# A helical minibinder for a Ruminococcus DUF4358 protein

A phenylalanine projects from a short helix of the target, a DUF4358 domain-containing protein from Ruminococcus. Beside it lie an arginine, a glycine-rich loop and a further hydrophobic patch. The binder is an 89-residue helical minibinder. All structures and binding outcomes here are computer predictions, not measurements.

Target sequence: MYRTKRRIAGAFAVTFMVFALAGCEKDSNENVKTSKPVSEITAEVIDCGIEFPEMVEVSEDNFQFRYNLEDGDYSEYSVWWAGSGGDADEICLIKAEDTQKVKKAVAERIESQKGVFKDYVKEQYDKLCDAEINTKGNYVYWICTNDNKKAENIILSYFE

Starting binder: SLEGIKEEVVNKLKVRYEELKERAEKLKEIHKGDELEKFVHAVEEEVQIAIRFLKKGKFDKAKLKVKEKRANNLFEEIDELIEKVEAKE

Predicted structure:
Amino acid sequence: MYRTKRRIAGAFAVTFMVFALAGCEKDSNENVKTSKPVSEITAEVIDCGIEFPEMVEVSEDNFQFRYNLEDGDYSEYSVWWAGSGGDADEICLIKAEDTQKVKKAVAERIESQKGVFKDYVKEQYDKLCDAEINTKGNYVYWICTNDNKKAENIILSYFE
Amino acid sequence: SLEGIKEEVVNKLKVRYEELKERAEKLKEIHKGDELEKFVHAVEEEVQIAIRFLKKGKFDKAKLKVKEKRANNLFEEIDELIEKVEAKE
């Protein structure tokens, strides 16, 4: 097995050009916006014909408690979850001020919910395991429903 | 009976949530600044909603155990804050 290593002197120059182009290309936070407030978007998901347990609209204090977020971390929030506490159904859409902090908070919220249902209610635990954290610009959302694709399509239809 | 066991578990849960309400009221009483007021309001709301939904309907045993786990977690969260507030005095 005879392979010679190849050195390309131009690789360093190309690397600098690629780095410069990458440095000019985006970390721009696109001016992504929605055609409605996040609370109206999630309300349409609730009313779209997916079978839900009785859902409650989560107050800001309860949201901040359970997501471990503060006033300056986001500019809009909307969360609905099952009021009984025995079902894992949740709809969350957040317009973040600190997108990385909000993504981490959502991840921790999902893990906390998995911990509550693990070993108790398998089908609810499995719904949580199917959850994905999604972003579009500075909006962060996640969905735990009986039809996540339908719920997501509604949310995305309001992005411009 | 199975039905009698379910009723006993539901009643224990109601008592646990009433105890949570009392613990949240104690936290509100000993904490006189605004920094924990949002947390106290959140806890009171969660307890009130939990009691409301316990009154409403049928329960299966697995979902009742989830509710018990949530109540125990909330007790731990409240007790940790009470200890922190009392330790600062």
């Amino acid at each position: 097995m005879y392979r010679t290593k190849r050195r390309i002197a131009g690789a360093f120059a190309v690397t600098f050009m690629v780095f410069a182009l990458a440095g000019c290309e985006k970390d721009s936070n696109e001016n992504v916006k929605t055609s409605k407030p996040v609370s109206e978007i999630t309300a349409e998901v609730i009313d779209c014909g997916i079978e839900f347990p009785e859902m409650v609209e989560v107050s800001e204090d309860n949201f901040q408690f359970r997501y471990n977020l503060e006033d300056g971390d986001y500019s809009e929030y909307s969360v609905w979850w099952a009021g009984s506490g025995g079902d894992a159904d949740e709809i969350c859409l957040i317009k973040a001020e600190d997108t990385q902090k909000v993504k981490k908070a959502v991840a921790e919220r999902i893990e906390s919910q998995k911990g509550v249902f693990k070993d108790y209610v398998k089908e609810q635990y499995d719904k949580l395991c199917d959850a994905e954290i999604n972003t579009k610009g500075n909006y962060v959302y996640w969905i735990c429903t009986n039809d996540n694709k339908k719920a997501e399509n509604i949310i995305l239809s309001y992005f411009e | 009976s199975l039905e009698g066991i379910k009723e006993e578990v539901v009643n224990k849960l109601k008592v646990r949530y009433e105890e949570l309400k009392e613990r949240a009221e104690k936290l509100k009483e000993i904490h006189k600044g605004d920094e924990l007021e949002k947390f106290v309001h959140a806890v009171e709301e969660e307890v009130q909603i939990a009691i409301r939904f316990l009154k409403k309907g049928k329960f299966d045993k697995a979902k009742l155990k989830v509710k018990e786990k949530r109540a125990n977690n909330l007790f731990e969260e409240i007790d940790e804050l009470i200890e922190k507030v009392e330790a600062k005095e």

The binder's second and third helices form the interface. Its Phe39, Ala42, Val43, Glu46, Leu74 and Glu77 surround that phenylalanine, target Phe65. Binder Phe53 lies against the target's Gly83–Asp87 loop, and binder Val66 meets target Phe117 and Tyr120. Each round makes three binder substitutions in the working design, the best so far, so any explanation is an inference about a combination.

## Round 1: K38A, K63N, V66M

With K38A, K63N and V66M, the binder is predicted to bind much more weakly than the starting design. The two lysines form salt bridges with target Asp71 and Asp87, which neutral replacements cannot keep. Methionine may also crowd target Phe117 and Tyr120, though no reliable pose emerges to show it.

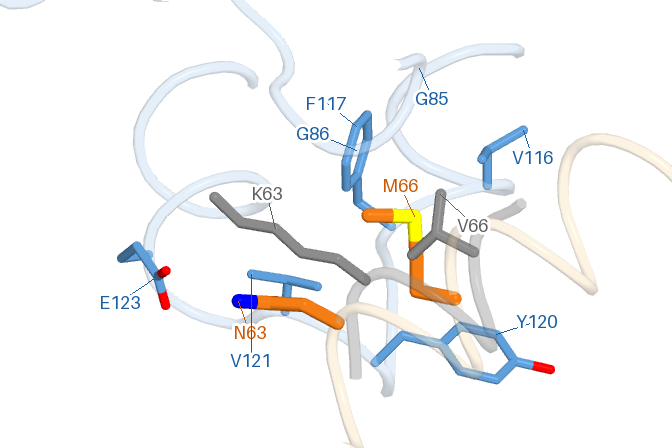
V66M and K63N overlaid on the earlier pose near target Gly86, Phe117 and Tyr120, with old side chains gray, new ones orange and target residues blue. Dashes in these pictures mark polar contacts in a single prediction; the text goes by what most predictions agree on, which may be fewer bonds.

## Round 2: H41W, K65I, K69R

H41W, K65I and K69R give much weaker predicted binding and no dependable pose. Binder His41 only grazes target Asp61, while both lysines lean on target Tyr120. A bulky indole, a branched isoleucine or a broader guanidinium could each fit these edges poorly.

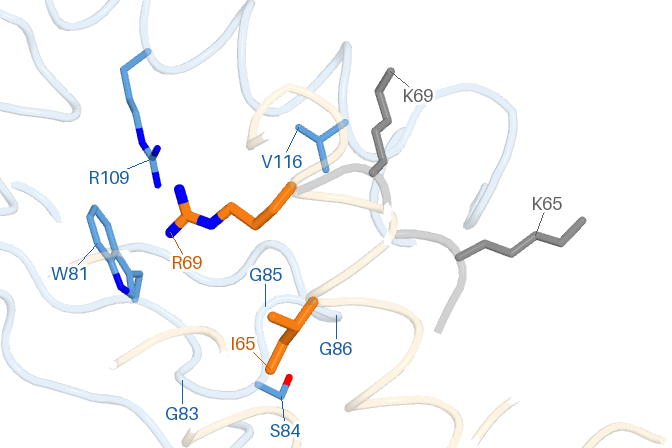
K69R and K65I overlaid on the earlier pose, with target Gly85, Arg109 and Val116.

## Round 3: A42E, E45D, V66A

The variant carrying A42E, E45D and V66A is expected to bind far more weakly. Binder Ala42 nestles against target Asp61, Asn62 and Phe65, where glutamate would add bulk and like charge. Aspartate shortens the side chain that hydrogen-bonds to target Ser59, and alanine trims the one facing target Phe117. The new arrangement is too uncertain to separate these effects.

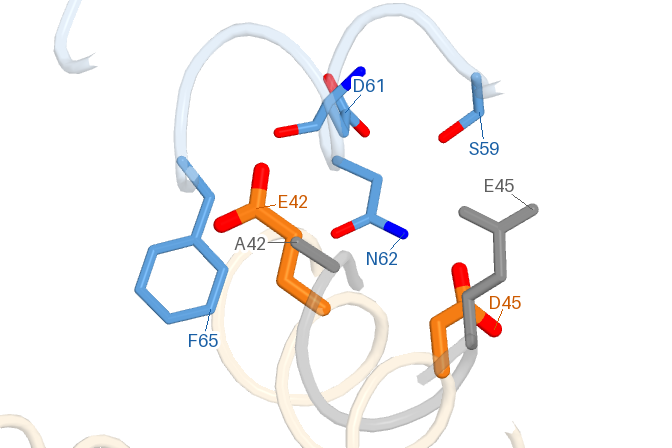
A42E and E45D overlaid on the earlier pose beside target Ser59, Asp61 and Phe65.

## Round 4: R52E, F53K, K63F

Predicted binding is much weaker after R52E, F53K and K63F, and the binder cannot be placed reliably. Its Arg52 is marginal, but its Phe53 covers target Glu54, Val56, Gly83 and Ser84, and lysine offers no comparable flat face. K63F also removes the charge paired with target Asp87.

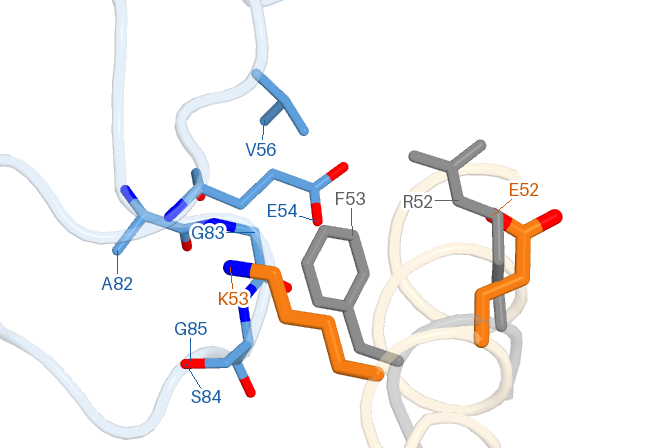
F53K and R52E overlaid on the earlier pose near target Glu54, Val56 and Gly83.

## Round 5: E45S, E46I, K69E

E45S, E46I and K69E produce a binder predicted to bind far more weakly, with its position unresolved. Isoleucine cannot replace binder Glu46's salt bridge to target Arg66, and serine may not reach target Ser59. K69E reverses a charge beside target Val116 and Tyr120.

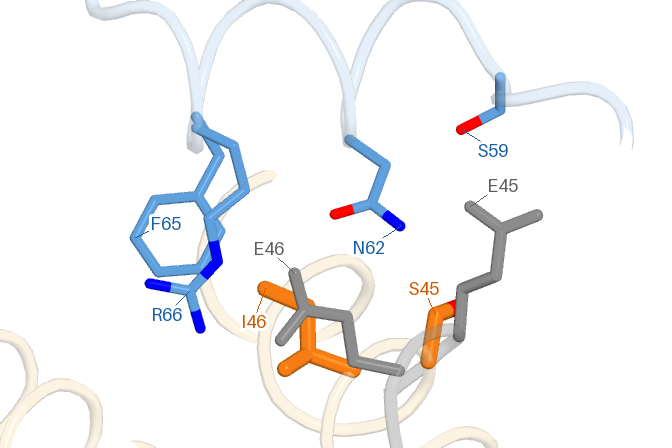
E46I and E45S overlaid on the earlier pose, with target Ser59, Phe65 and Arg66.

## Round 6: E45Y, E46K, A62I

Combining E45Y, E46K and A62I greatly weakens predicted binding. No trustworthy pose results, but lysine facing target Arg66 would turn attraction into repulsion. The other two substitutions add bulk near target Ser59 and Tyr120, respectively.

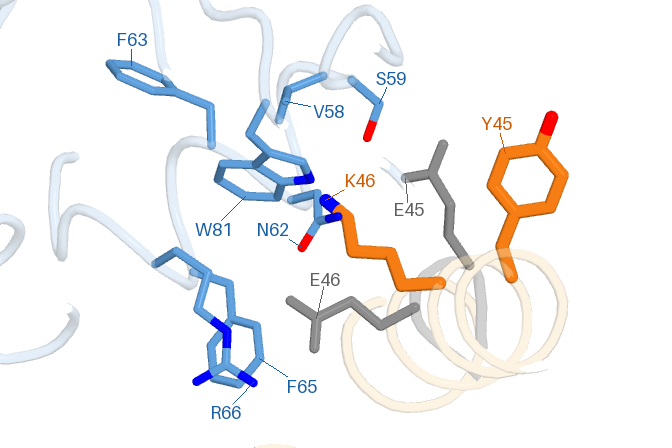
E45Y and E46K overlaid on the earlier pose near target Ser59, Asn62 and Arg66.

## Round 7: A42L, F53L, K67H

With A42L, F53L and K67H, the binder is again predicted to bind much more weakly and finds no convincing pose. Leucine may be too large against the target's Phe65 helix, yet too small to replace the ring at binder position 53. Histidine may miss binder Lys67's hydrogen bond to the target Ser84 backbone. The starting design remains the working design.

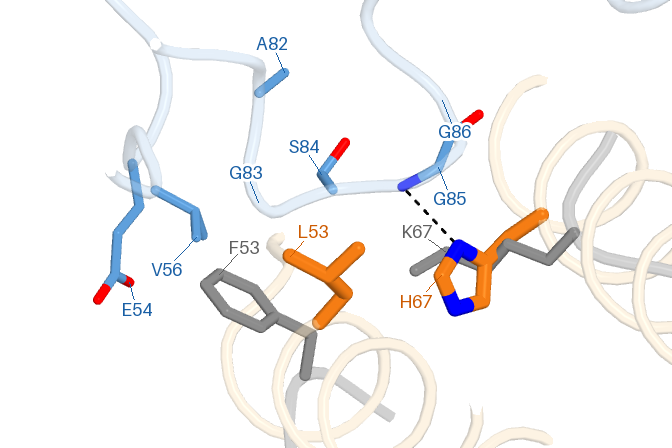
F53L and K67H near target Val56, Gly83 and Ser84.

## Round 8: A62G, K67E, R70Q

A62G, K67E and R70Q yield a binder predicted to bind more tightly, and it becomes the working design. Binder position 67 shifts its backbone hydrogen bond from target Ser84 to Gly85. Binder Gln70 keeps the arginine's bond to Gly85 and its contact with target Val116, though not the bond to target Gln113. Binder Gly62 stays peripheral, while His41 settles against target Asp61.

Glycine leaves the backbone accessible, so the loop may suit these shorter polar side chains, though none can be credited alone.

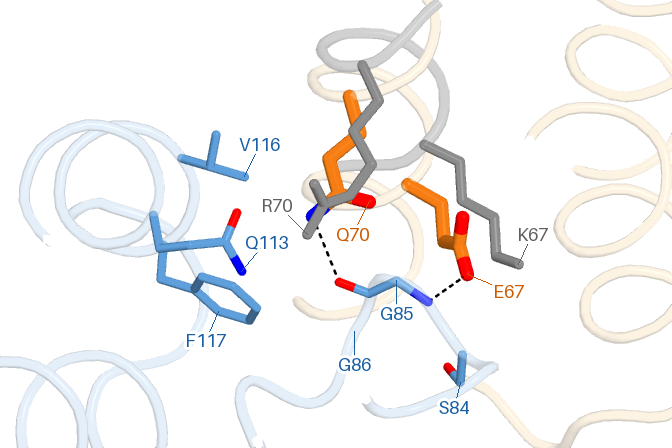
R70Q and K67E near target Ser84, Gly85 and Gln113, with the old binder overlaid on the new pose.

## Round 9: E46L, K63R, L74Q

Against the new working design, E46L, K63R and L74Q are predicted to make binding much weaker. Binder Arg63 preserves the salt bridge to target Asp87. Binder Leu46 reaches target Trp81 but loses the bridge to target Arg66, and both it and binder Gln74 leave target Phe65. The lost charge pair and reduced cover on that ring are plausible causes.

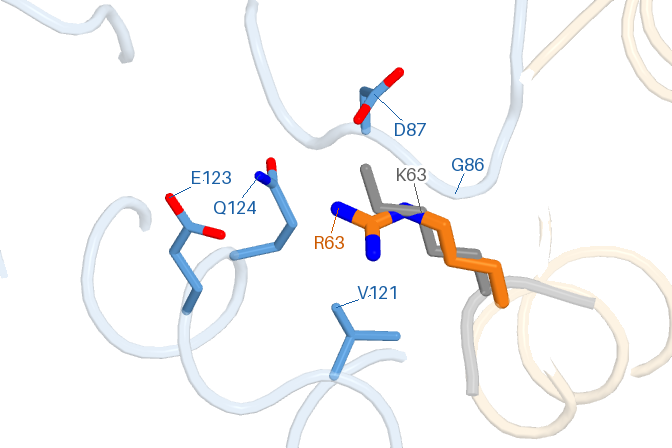
K63R beside target Gly86, Asp87 and Val121.

## Round 10: E45Q, I49F, F53N

The E45Q, I49F and F53N variant is expected to bind far more weakly. Binder Gln45 still bonds to target Ser59, and binder Phe49 touches target Val56 but not Gly83. Binder Asn53 gains a hydrogen bond to the Gly83 backbone while giving up target Glu54 and Val56, apparently a poor trade for the ring. Binder Lys38 also loses its salt bridge.

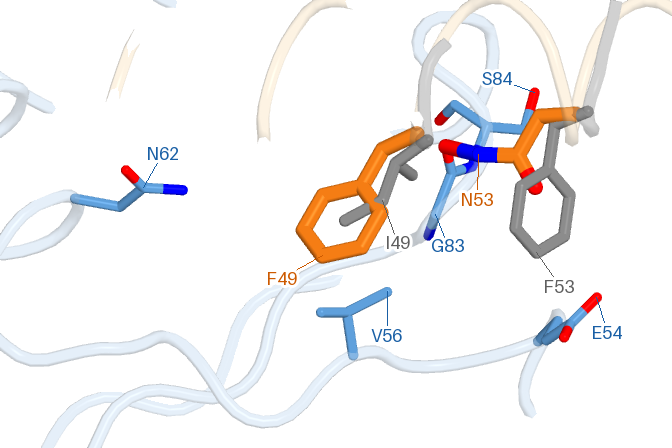
F53N and I49F near target Glu54, Val56 and Gly83, with the old binder overlaid on the new pose.

## Round 11: E25K, K38D, F39Q

E25K, K38D and F39Q lead to weaker predicted binding. Binder position 25 makes no steady contact either way. Binder Asp38 loses the bridge to target Asp71 and sits near target Asp61, where repulsion is likely. Binder Gln39 still touches target Phe65, but with a polar side chain, and binder Glu46 and Leu74 withdraw from that ring.

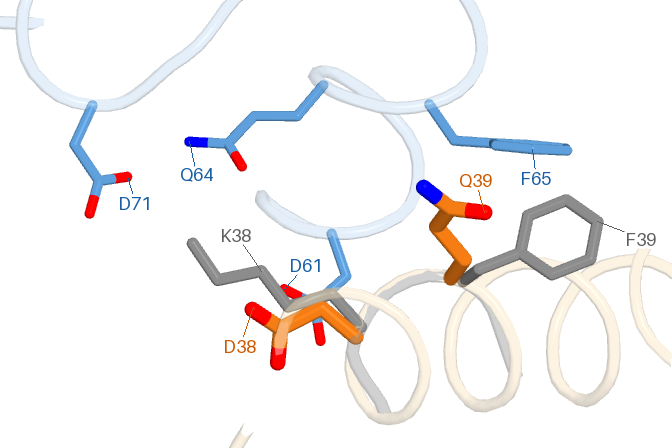
K38D and F39Q with target Asp61, Phe65 and Asp71.

## Round 12: E45T, K65I, V66R

After E45T, K65I and V66R, the binder is predicted to bind much more weakly, and its placement is uncertain. Binder Val66 sits among target Val116, Phe117 and Tyr120, probably an awkward place for a long, charged arginine. The two branched replacements may also disturb contacts with target Ser59 and Tyr120.

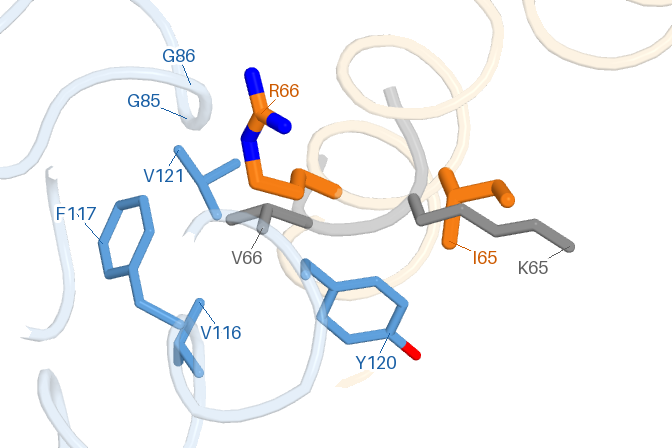
V66R and K65I near target Val116, Phe117 and Tyr120.

## Round 13: F59Y, V66A, K84E

With F59Y, V66A and K84E, the binder is predicted to bind more tightly, and this becomes the working design. In a binder loop, Tyr59 turns a simple contact with target Ser84 into a hydrogen bond. Of valine's partners, binder Ala66 keeps only target Phe117, and binder Glu84 just brushes target Thr4 and Ile8. Binder Val43 and Leu74 gain contacts with target Phe65 and Arg66, respectively, while binder Lys38 loses its salt bridge.

The new hydroxyl or a closer fit could explain the gain. V66A is tolerated here, which casts suspicion on its companions in round 3.

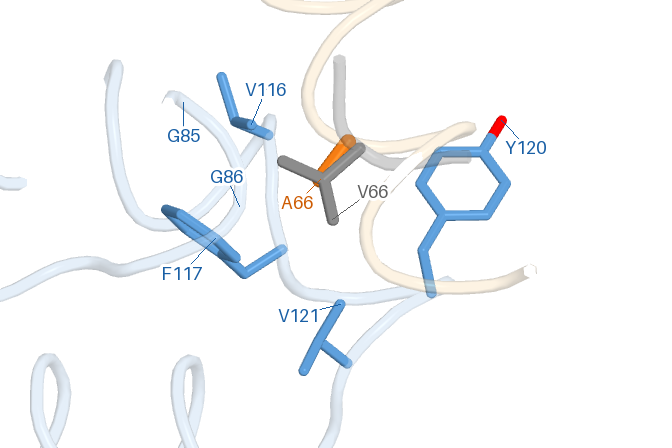
V66A facing target Val116, Phe117 and Tyr120.

## Round 14: E46Q, F53D, Y59F

Predicted binding becomes much weaker with E46Q, F53D and Y59F. Binder Gln46 hydrogen-bonds to target Asn62 but cannot form the salt bridge with target Arg66, which binder Glu77 takes up. Binder Asp53 contacts only target Ser84, and binder Phe59 loses its hydrogen bond there. The new polar contacts do not appear to compensate.

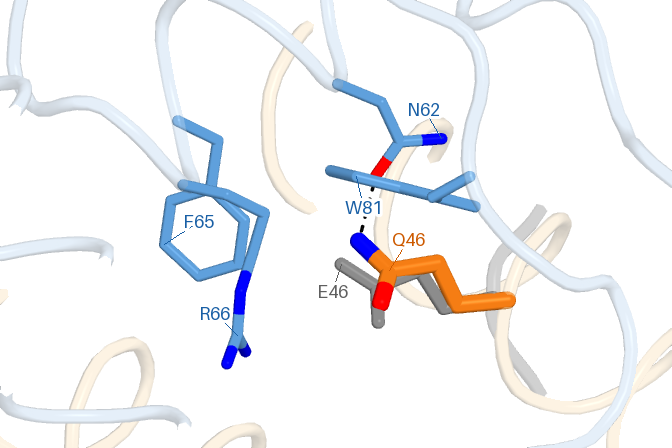
E46Q among target Asn62, Phe65 and Arg66.

## Round 15: F39L, I49S, F53W

F39L, I49S and F53W give a binder expected to bind more weakly. Binder Leu39 keeps target Phe65 but loses target Gln64. Binder Ser49 bonds to the target Gly83 backbone, yet neither it nor binder Trp53 touches target Val56. Uncovering that valine may account for part of the loss.

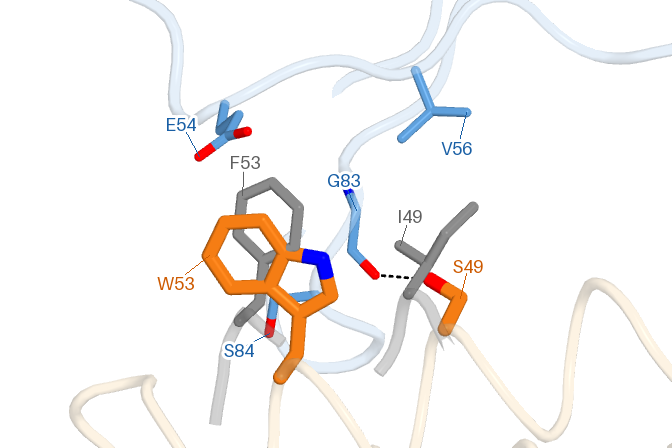
F53W and I49S near target Glu54, Val56 and Gly83.

## Round 16: F53W, K69A, L74I

The binder with F53W, K69A and L74I is predicted to bind more weakly. Its Trp53 adds a hydrogen bond to the target Gly83 backbone but again misses target Val56. Its Ala69 still touches target Val116, and its Ile74 keeps target Phe65 while losing Arg66. Tryptophan may fit less well than phenylalanine, although it is never tested alone.

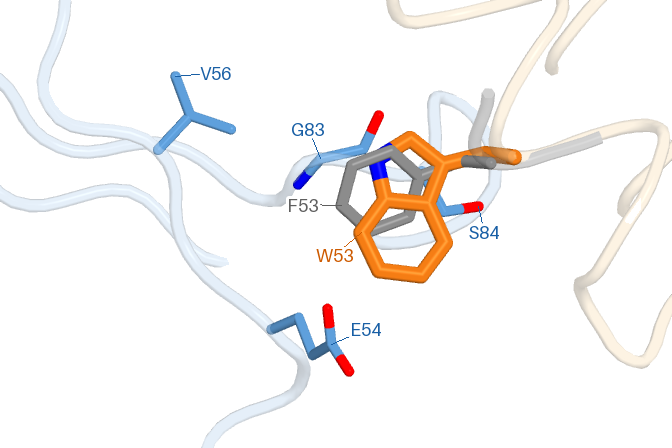
F53W with target Val56, Gly83 and Ser84.

## What the target wants

The best design comes from round 13 and carries F59Y, A62G, V66A, K67E, R70Q and K84E. It is predicted to bind much more tightly than the start, with a confidently modelled interface.

Final binder: SLEGIKEEVVNKLKVRYEELKERAEKLKEIHKGDELEKFVHAVEEEVQIAIRFLKKGKYDKGKLKAEEKQANNLFEEIDELIEEVEAKE

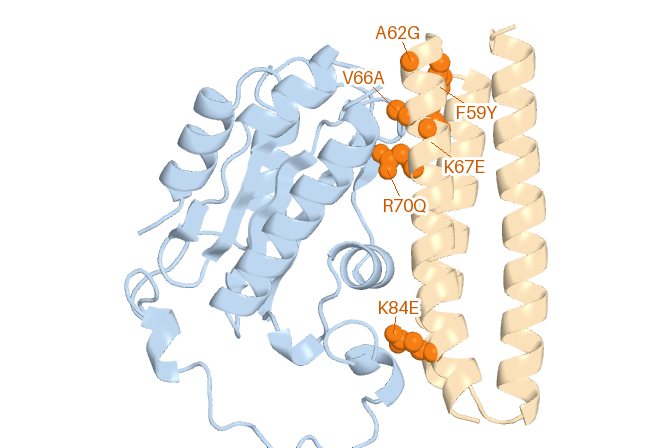
The final complex, with the target pale blue, the binder pale orange and side chains that differ from the start as orange spheres.

The predictions favor a hydrophobic cradle for target Phe65, built from binder Phe39, a small Ala42, Val43, Leu74 and Ile78. Beside it they favor binder Glu46 paired with target Arg66 and binder Glu45 bonded to target Ser59. Binder Ile49 and Phe53 cover target Val56 and Gly83. Along the glycine-rich loop, the favored binder residues are Tyr59 for target Ser84, Glu67 and Gln70 for the target Gly85 backbone, and Lys63 for target Asp87. A small nonpolar side chain at binder position 66 suits target Phe117.

On the binder, the predictions argue against bulk at 42 or 66, an acid at 38, losing the negative charge at 46, and replacing Phe53, especially with a polar residue. Each of these preferences rests on substitutions made in combination.